Researcher: The target is a response regulator from Cytophagales, or possibly one domain of it. Its sequence is: MNEKINKLECVLLIDDDEATNFYHKIILKEECTQVHVQAVSSAKEGLDFLLGRETFADSPKPGIIFLDINMPGMNGWDFLAKYNELSSDIHERSVIAMLTTSINPDDRERATAIPVVKEFVHKPLTPEVFKKIVQKNFAD

The starting design is a minibinder of 64 residues: MSKREKILLEVFKVLKEDFPNVSEEKIYEIVKKAARKLKDFDKASDEEFVRMINEVLEEVKKLQ

Predicted structure:
């Protein structure tokens, strides 16, 4: 098994839309009752969480990062560029799933060319899609 | 219980945790009012639920 995670302990949600983050938190909690769900409203906060900066010093490391593409300032692509600069131990612990509001062949092709991106899915997540992503990438 | 009803119950639960200074009765009333705007609750799309959640969040924040 290429993944070291015996079970999913933490999920990071990166999306500037608070209602979307809240909805995804609901779906995640229903499907994985033991998981810590961290929602952040910007790519910078997402990096701060991964690096243990600011208020995140004692936070668990995410097994999945759900990353919105379209965010003001630092967008999802900008986040990925910064993420690629992070240490390999972070990359080994996390699966990135990019989220999009519409089918865009250019965005799908771009995401496919980025090795750390494991999933590219339509937003908002459904319970069924989330369950499939977890099952594909993690043990219960 | 339908999938939509389970999601709504979890919305209520998380709101109680995130807004402990707002009474459960007021949270319940806000969620109930917003949910009534859905024409067919059991068939509501995920996008419709996100819009409902946005309304709920706006209303609950006014009571903090």
């Amino acid at each position: 098994m290429n993944e070291k995670i015996n079970k999913l302990e933490c999920v990071l949600l990166i999306d500037d839309d608070e209602a979307t983050n809240f909805y995804h938190k609901i779906i995640l909690k229903e499907e994985c009752t033991q998981v810590h769900v961290q929602a952040v409203s910007s790519a910078k906060e997402g990096l701060d969480f991964l690096l243990g900066r600011e208020t995140f010093a004692d936070s668990p490391k995410p097994g999945i990062i759900f990353l919105d593409i379209n965010m003001p300032g630092m967008n999802g692509w900008d986040f990925l560029a910064k993420y690629n600069e992070l240490s390999s131990d972070i990359h080994e612990r996390s699966v990135i799933a990019m989220l999009t509001t519409s089918i865009n062949p250019d965005d799908r092709e771009r995401a496919t060319a980025i090795p750390v991106v494991k999933e590219f899915v339509h937003k908002p997540l459904t319970p069924e899609v989330f369950k499939k992503i977890v099952q594909k990438n993690f043990a219960d | 219980m339908s999938k939509r009803e389970k999601i709504l119950l979890e919305v209520f639960k998380v709101l109680k945790e995130d807004f402990p200074n707002v009474s459960e009765e007021k949270i319940y009333e806000i969620v109930k009012k917003a949910a009534r705007k859905l024409k067919d609750f059991d068939k509501a799309s995920d996008e419709e639920f996100v819009r409902m959640i946005n309304e709920v969040l706006e209303e609950v924040k006014k009571l903090q």

Where does it sit?

Modeller: Its first and third helices lie against a mostly helical site. The target's Ala19, Phe22, Tyr23 and Ile26 form a hydrophobic patch with Pro124 from a loop, bordered by the charged Glu18, Lys25, Lys29 and Glu30. Every structure and binding effect we discuss is computed, not measured.

Researcher: The binder's Val14, in the first helix, rests on the target's Phe22 and Ile26. What does valine 14 to phenylalanine do?

Modeller: Predicted affinity falls, so the start remains the running best. The variant has no reliable placement on the target, leaving no contacts to explain the drop.

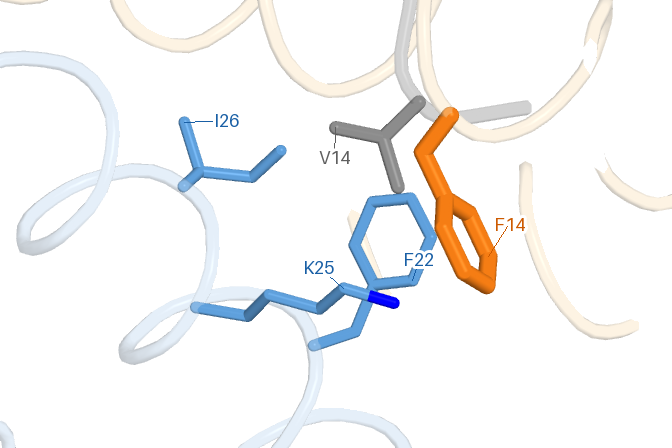
Valine 14 to phenylalanine, laid onto the starting pose, with the old side chain gray, the new one orange and target Phe22, Lys25 and Ile26 blue. Throughout, dashed lines are the polar contacts of just the one model drawn; the text counts only contacts that most of the models share.

Researcher: In the same helix, Ile7 only grazes the target's Tyr23 and Ile26. What about isoleucine 7 to glutamine?

Modeller: Predicted affinity rises sharply, and this becomes the running best. Gln7 lies against target Ile26, while binder Asp46 stops packing against target Tyr23. A polar amide may suit the edge of the patch better than a branched hydrocarbon, though the contacts hardly explain so large a gain.

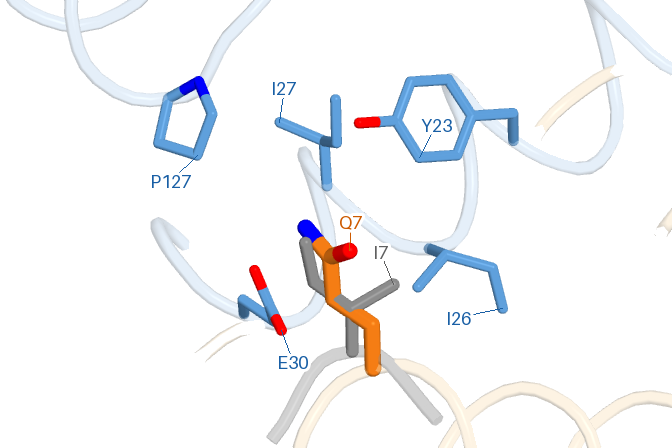
Isoleucine 7 to glutamine, near target Tyr23, Ile26 and Glu30.

Researcher: The binder's Asp18 forms a salt bridge with target Lys25. How does aspartate 18 to phenylalanine fare?

Modeller: It ranks far lower and is dropped. The ring reaches target Phe22, and binder Asp46 packs against target Tyr23 again, but the salt bridge is gone. Extra hydrophobic contact apparently cannot replace a charged group at this end of the first helix.

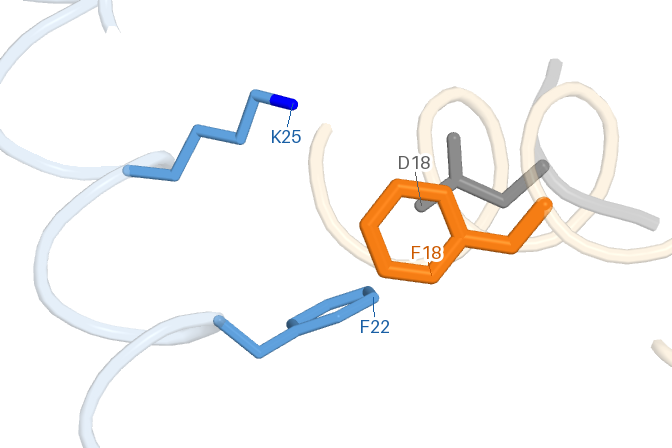
Aspartate 18 to phenylalanine, beside target Phe22 and Lys25.

Researcher: Midway along that helix, Val11 touches target Phe22 and Ile26. And valine 11 to tryptophan?

Modeller: That design underperforms badly in silico and is set aside. No dependable bound arrangement emerges. Possibly the indole is too bulky for so central a position.

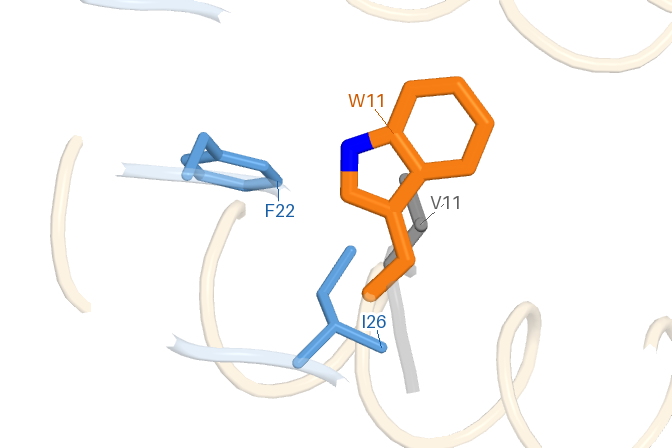
Valine 11 to tryptophan, with target Phe22 and Ile26.

Researcher: In the binder's third helix, Val50 contacts target Ala19, Tyr23 and Pro124. What follows from valine 50 to isoleucine?

Modeller: It is predicted to improve binding, and joins Gln7 in the running best. Ile50 has the same partners, so its extra carbon probably fills the space more snugly. Elsewhere, binder Val14 gains contact with target Lys25 and Lys29, and binder Glu17 forms a salt bridge to that Lys29, which may also contribute.

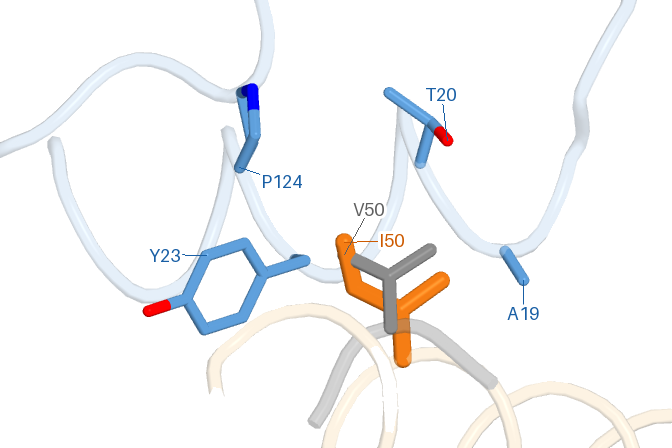
Valine 50 to isoleucine, among target Ala19, Tyr23 and Pro124.

Researcher: Now take glutamate 10 to methionine, valine 11 to serine and isoleucine 50 to leucine together. On the target, Glu10 touches Ile26 and Lys29, Val11 touches Phe22 and Ile26, and Ile50 has the partners just named.

Modeller: Predicted affinity falls steeply, and none is kept. Met10 adds target Glu30, but Ser11 retains only target Ile26 and Leu50 only target Tyr23. The bridge from binder Glu17 also disappears. Thinner packing over the patch is a likely cause, although no single substitution can be blamed.

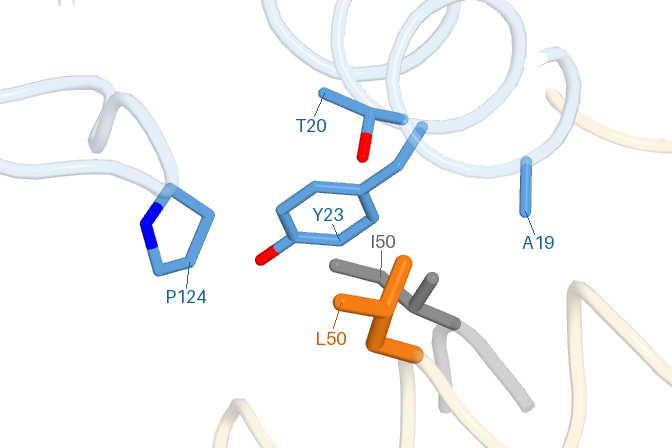
Isoleucine 50 to leucine, among target Ala19, Tyr23 and Pro124.

Researcher: With Glu10 back against target Ile26 and Lys29, what does glutamate 10 to phenylalanine do alone?

Modeller: The design ranks about level, so the running best stands. Phe10 extends to target Glu30, but binder Val14 and Glu17 let go of target Lys29, and binder Asp46 loses its packing with target Tyr23. Gains and losses may cancel.

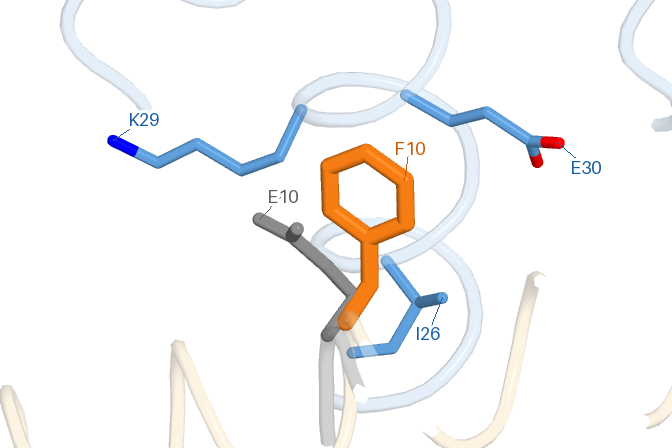
Glutamate 10 to phenylalanine, with target Ile26, Lys29 and Glu30.

Researcher: Binder Val14 now touches target Phe22, Lys25, Ile26 and Lys29. How does valine 14 to phenylalanine fare in this setting?

Modeller: Predicted affinity is essentially unchanged, and the substitution is not kept. The ring holds all those partners except Lys29, while the salt bridges from binder Glu17 and Asp18 are lost. Since the same substitution ranks lower in the starting design, its effect seems to depend on its surroundings.

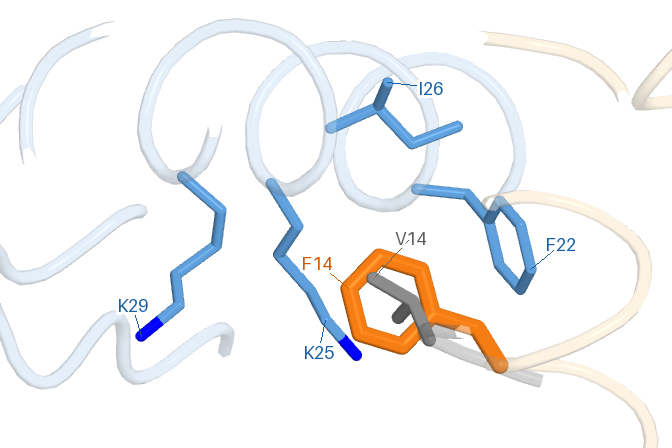
Valine 14 to phenylalanine, with target Phe22, Lys25, Ile26 and Lys29.

Researcher: Suppose glutamate 10 to phenylalanine and valine 14 to phenylalanine come with phenylalanine 19 to tyrosine. Glu10 and Val14 share target Ile26 and Lys29, while Phe19, in a binder loop, has no lasting target contact.

Modeller: This design outperforms the running best in silico and replaces it. Phe10 covers target Ile26, Lys29 and Glu30, Phe14 covers target Phe22, Lys25, Ile26 and Lys29, and Tyr19 brushes target Glu18. Both of those salt bridges go, and binder Val11 leaves target Ile26. The rings may cooperate in covering the isoleucine and the lysines' hydrocarbon stems, but Tyr19 is never tested alone, so the credit belongs to the combination.

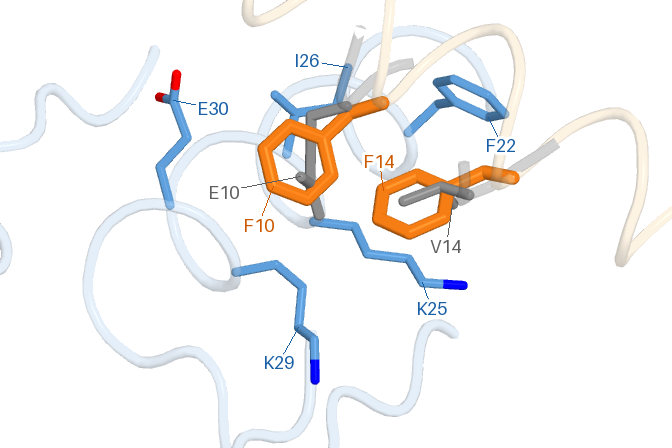
Valine 14 to phenylalanine and glutamate 10 to phenylalanine, along target Phe22, Lys25, Ile26, Lys29 and Glu30.

Researcher: Near the binder's amino terminus, Lys3 lightly touches target Glu30 and Pro127. What about lysine 3 to arginine?

Modeller: It performs much the same in silico, so lysine stays. Arg3 forms a salt bridge with Glu30 and leans on Pro127. At the periphery, competition from water may leave such a bridge worth little.

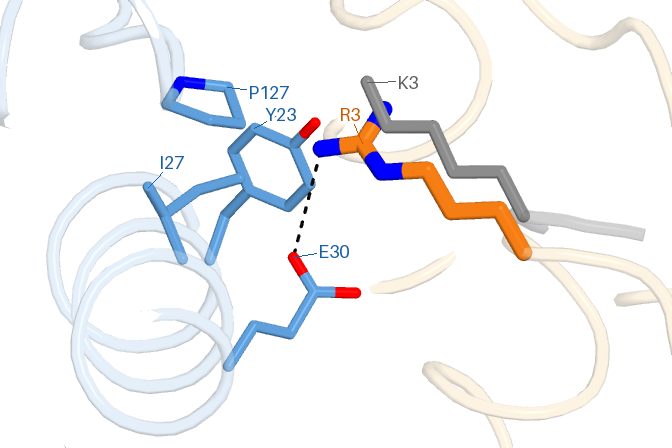
Lysine 3 to arginine, near target Glu30 and Pro127.

Researcher: Consider phenylalanine 14 to tyrosine, leucine 15 to phenylalanine and isoleucine 53 to leucine. All three old residues touch target Phe22. Phe14 also meets target Lys25, Ile26 and Lys29, and Ile53, in the third helix, meets target Ala19 and Tyr23.

Modeller: Together they are predicted to impair binding severely, and are discarded. All still reach Phe22, but Tyr14 loses Lys29 and Leu53 loses Ala19. Binder Phe10 and Val11 shed contacts too. Reshaping several side chains around one target ring probably disturbs their joint fit.

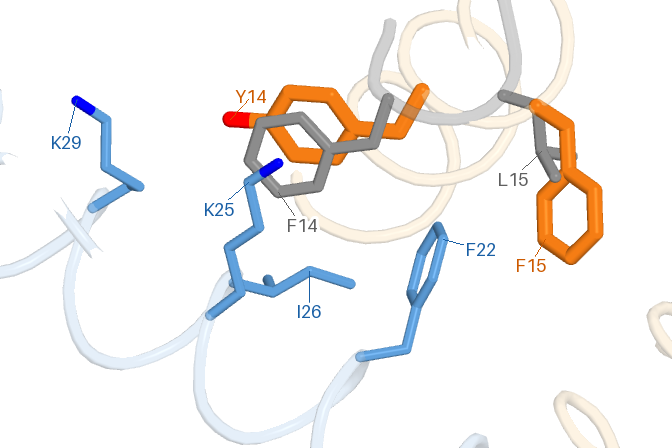
Phenylalanine 14 to tyrosine and leucine 15 to phenylalanine, with target Phe22, Lys25, Ile26 and Lys29.

Researcher: Binder Arg4 hydrogen-bonds to target Tyr23, Phe10 covers target Ile26, Lys29 and Glu30, and Leu57 rests on target Glu18, Ala19 and Phe22. What of arginine 4 to leucine, phenylalanine 10 to aspartate and leucine 57 to serine?

Modeller: The design ranks much lower and is not carried forward. Its position on the target is too uncertain to read contacts from. It removes a hydrogen-bond donor and two hydrophobic side chains, and may put a negative charge near Glu30. Any of these could matter.

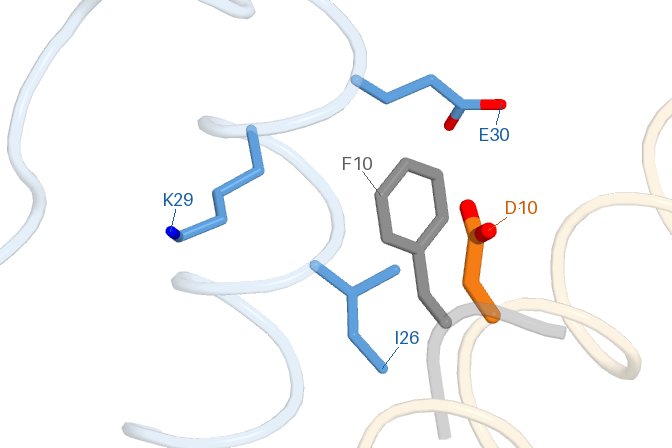
Phenylalanine 10 to aspartate, with target Ile26, Lys29 and Glu30.

Researcher: And phenylalanine 14 to tyrosine, leucine 15 to valine and tyrosine 19 to glutamine? Phe14 spans the target helix from Phe22 to Lys29, Leu15 touches that Phe22, and Tyr19 skims target Glu18.

Modeller: Predicted affinity falls a long way, leaving the running best in place. Tyr14 keeps only Phe22, neither Val15 nor Gln19 holds a steady contact, and binder Asn54 leaves target Ala19. Lost coverage is a plausible cause. Tyr14 appears in two poorly ranked designs, but its own effect is not isolated.

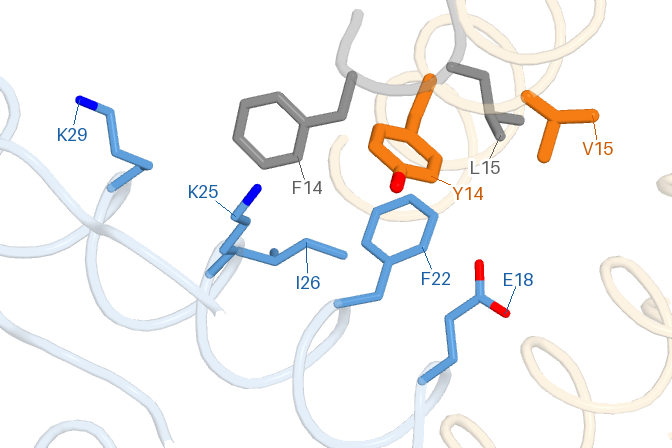
Phenylalanine 14 to tyrosine and leucine 15 to valine, near target Glu18, Phe22, Lys25 and Ile26.

Researcher: Back at binder Lys3, just within reach of target Glu30 and Pro127, what does lysine 3 to tyrosine do?

Modeller: The ranking hardly moves, and lysine is retained. Tyr3 lies against Glu30 and hydrogen-bonds to it, while binder Gln7 loses its own packing there. As with arginine, new contacts from this position seem to add little.

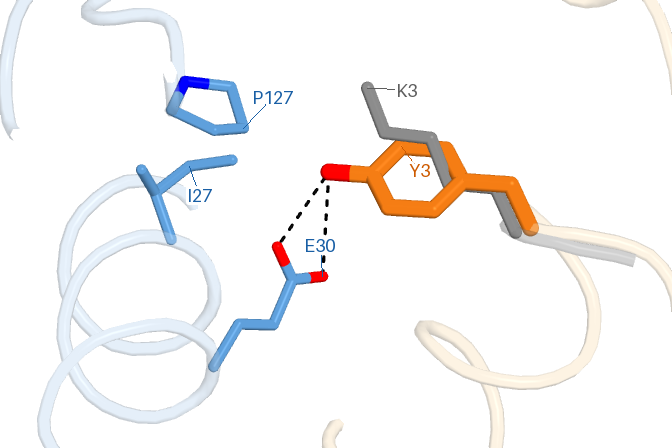
Lysine 3 to tyrosine, beside target Ile27, Glu30 and Pro127.

Researcher: What about lysine 3 to valine, isoleucine 53 to glycine and lysine 61 to asparagine? Lys3 has those faint contacts, Ile53 sits on target Ala19, Phe22 and Tyr23, and Lys61 forms a salt bridge with target Glu18.

Modeller: This design underperforms heavily in silico and is dropped. Val3 and Asn61 merely graze target Glu30 and Glu18 respectively, and Gly53 makes no stable contact, though binder Asp18 regains its bridge to target Lys25. Glycine probably leaves a cavity and loosens the helix, but that cannot be separated from the loss of the Lys61 bridge.

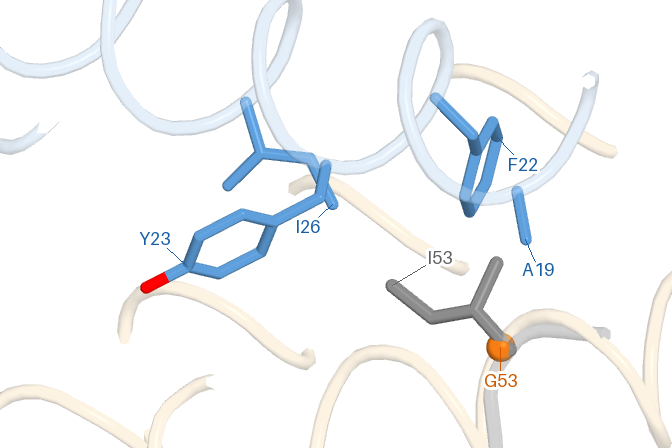
Isoleucine 53 to glycine, facing target Ala19, Phe22 and Tyr23.

Researcher: Binder Phe14 lies across target Phe22, Lys25, Ile26 and Lys29. What happens with phenylalanine 14 to alanine?

Modeller: It is predicted to impair binding, so the ring stays. Ala14 reaches only Phe22, and binder Phe10 loses Lys29. In this setting, a methyl group appears too short to cover the target helix.

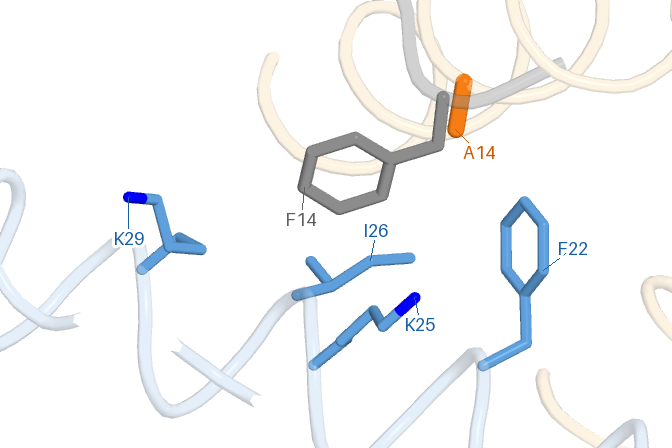
Phenylalanine 14 to alanine, with target Phe22, Lys25, Ile26 and Lys29.

Researcher: In the third helix, Asp46 hydrogen-bonds to target Tyr23 and nestles against it and Pro124. How does aspartate 46 to tryptophan compare?

Modeller: It ranks lower, and aspartate remains. Trp46 touches target Tyr23, Lys123 and Pro124 but lacks the hydrogen bond. Binder Gln7 also loses its hydrogen bond and packing with target Glu30, and binder Ile50 leaves Pro124. The large ring may nudge the binder out of its fit.

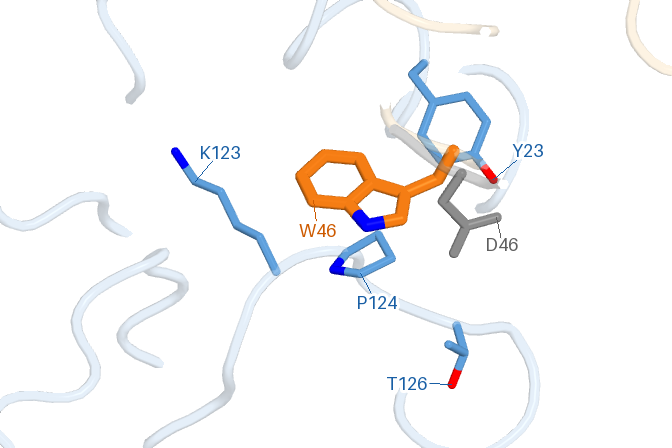
Aspartate 46 to tryptophan, near target Tyr23, Lys123 and Pro124.

Researcher: Binder Val11 now contacts only target Phe22. What does valine 11 to tryptophan do here?

Modeller: Predicted affinity again falls sharply, so valine stays. Trp11 reaches target Phe22 and Ile26, and binder Asp18 and Tyr19 gain contacts. However, binder Arg4 loses its hydrogen bond to target Tyr23, and binder Phe10 comes off Ile26. Both tryptophan results suggest too little room at position 11.

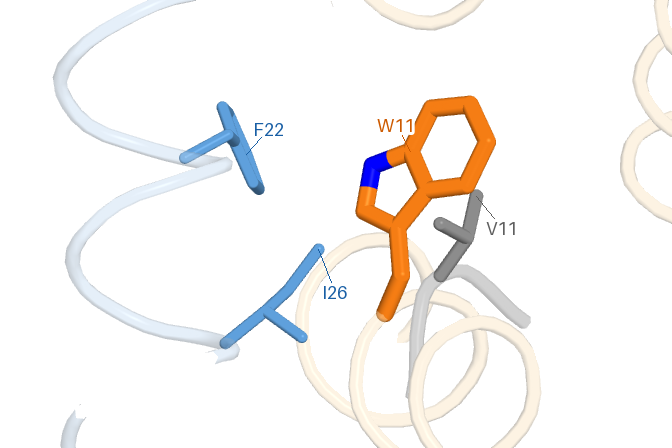
Valine 11 to tryptophan, beside target Phe22 and Ile26.

Researcher: Binder Phe10 rests on target Ile26, Lys29 and Glu30. And phenylalanine 10 to methionine?

Modeller: The two designs rank about equally, and phenylalanine is kept. Met10 has the same partners, which suggests that an aromatic ring is not essential here.

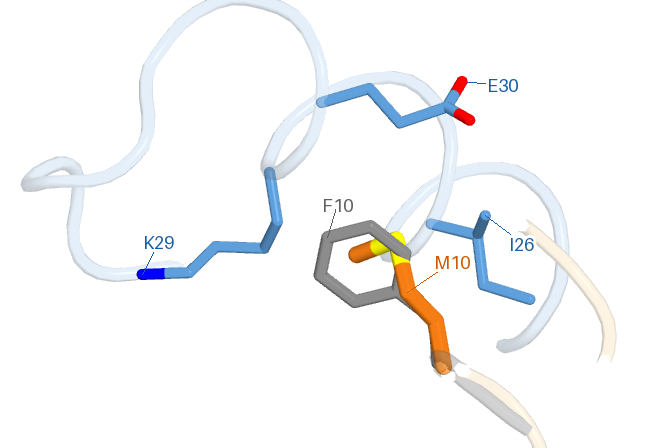
Phenylalanine 10 to methionine, with target Ile26, Lys29 and Glu30.

Researcher: Which design is best overall?

Modeller: The one carrying Gln7, Phe10, Phe14, Tyr19 and Ile50. It ranks far higher than the start, and its interface is predicted with confidence. Its sequence is: MSKREKQLLFVFKFLKEDYPNVSEEKIYEIVKKAARKLKDFDKASDEEFIRMINEVLEEVKKLQ

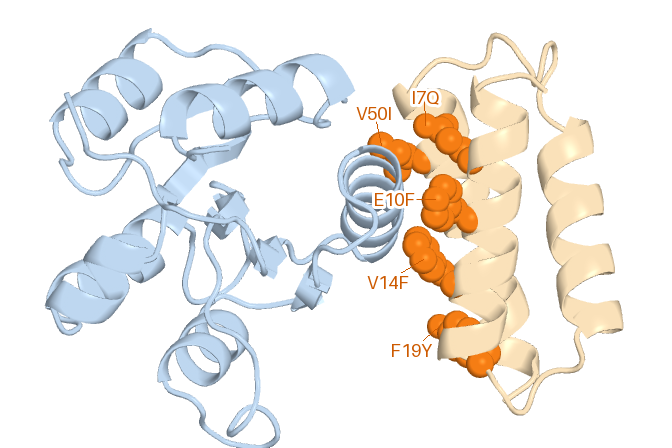
The whole final complex, with the target pale blue, the binder pale orange and side chains that differ from the start as orange spheres.

Researcher: So what does this target want from a binder?

Modeller: The predictions favor closely fitted hydrophobic side chains over the target's Ala19, Phe22, Tyr23 and Ile26. On the binder, that means a compact valine at 11 and isoleucine at 50, alongside Leu15, Phe49, Ile53 and Leu57. Phenylalanines at 10 and 14 are favored as a set with Tyr19, and methionine serves about as well at 10.

Around that core they favor polar residues: glutamine at 7 and aspartate at 18 and 46. The best model has Arg4 and Asp46 hydrogen-bonded to target Tyr23, Gln7 to target Glu30, and Lys61 paired with target Glu18. Position 3 accepts lysine, arginine or tyrosine.

They disfavor tryptophan at 11 or 46, phenylalanine at 18, alanine at 14, and combinations that shrink or reshape several core side chains. An added contact is no guarantee of higher predicted affinity, especially when it costs contacts elsewhere.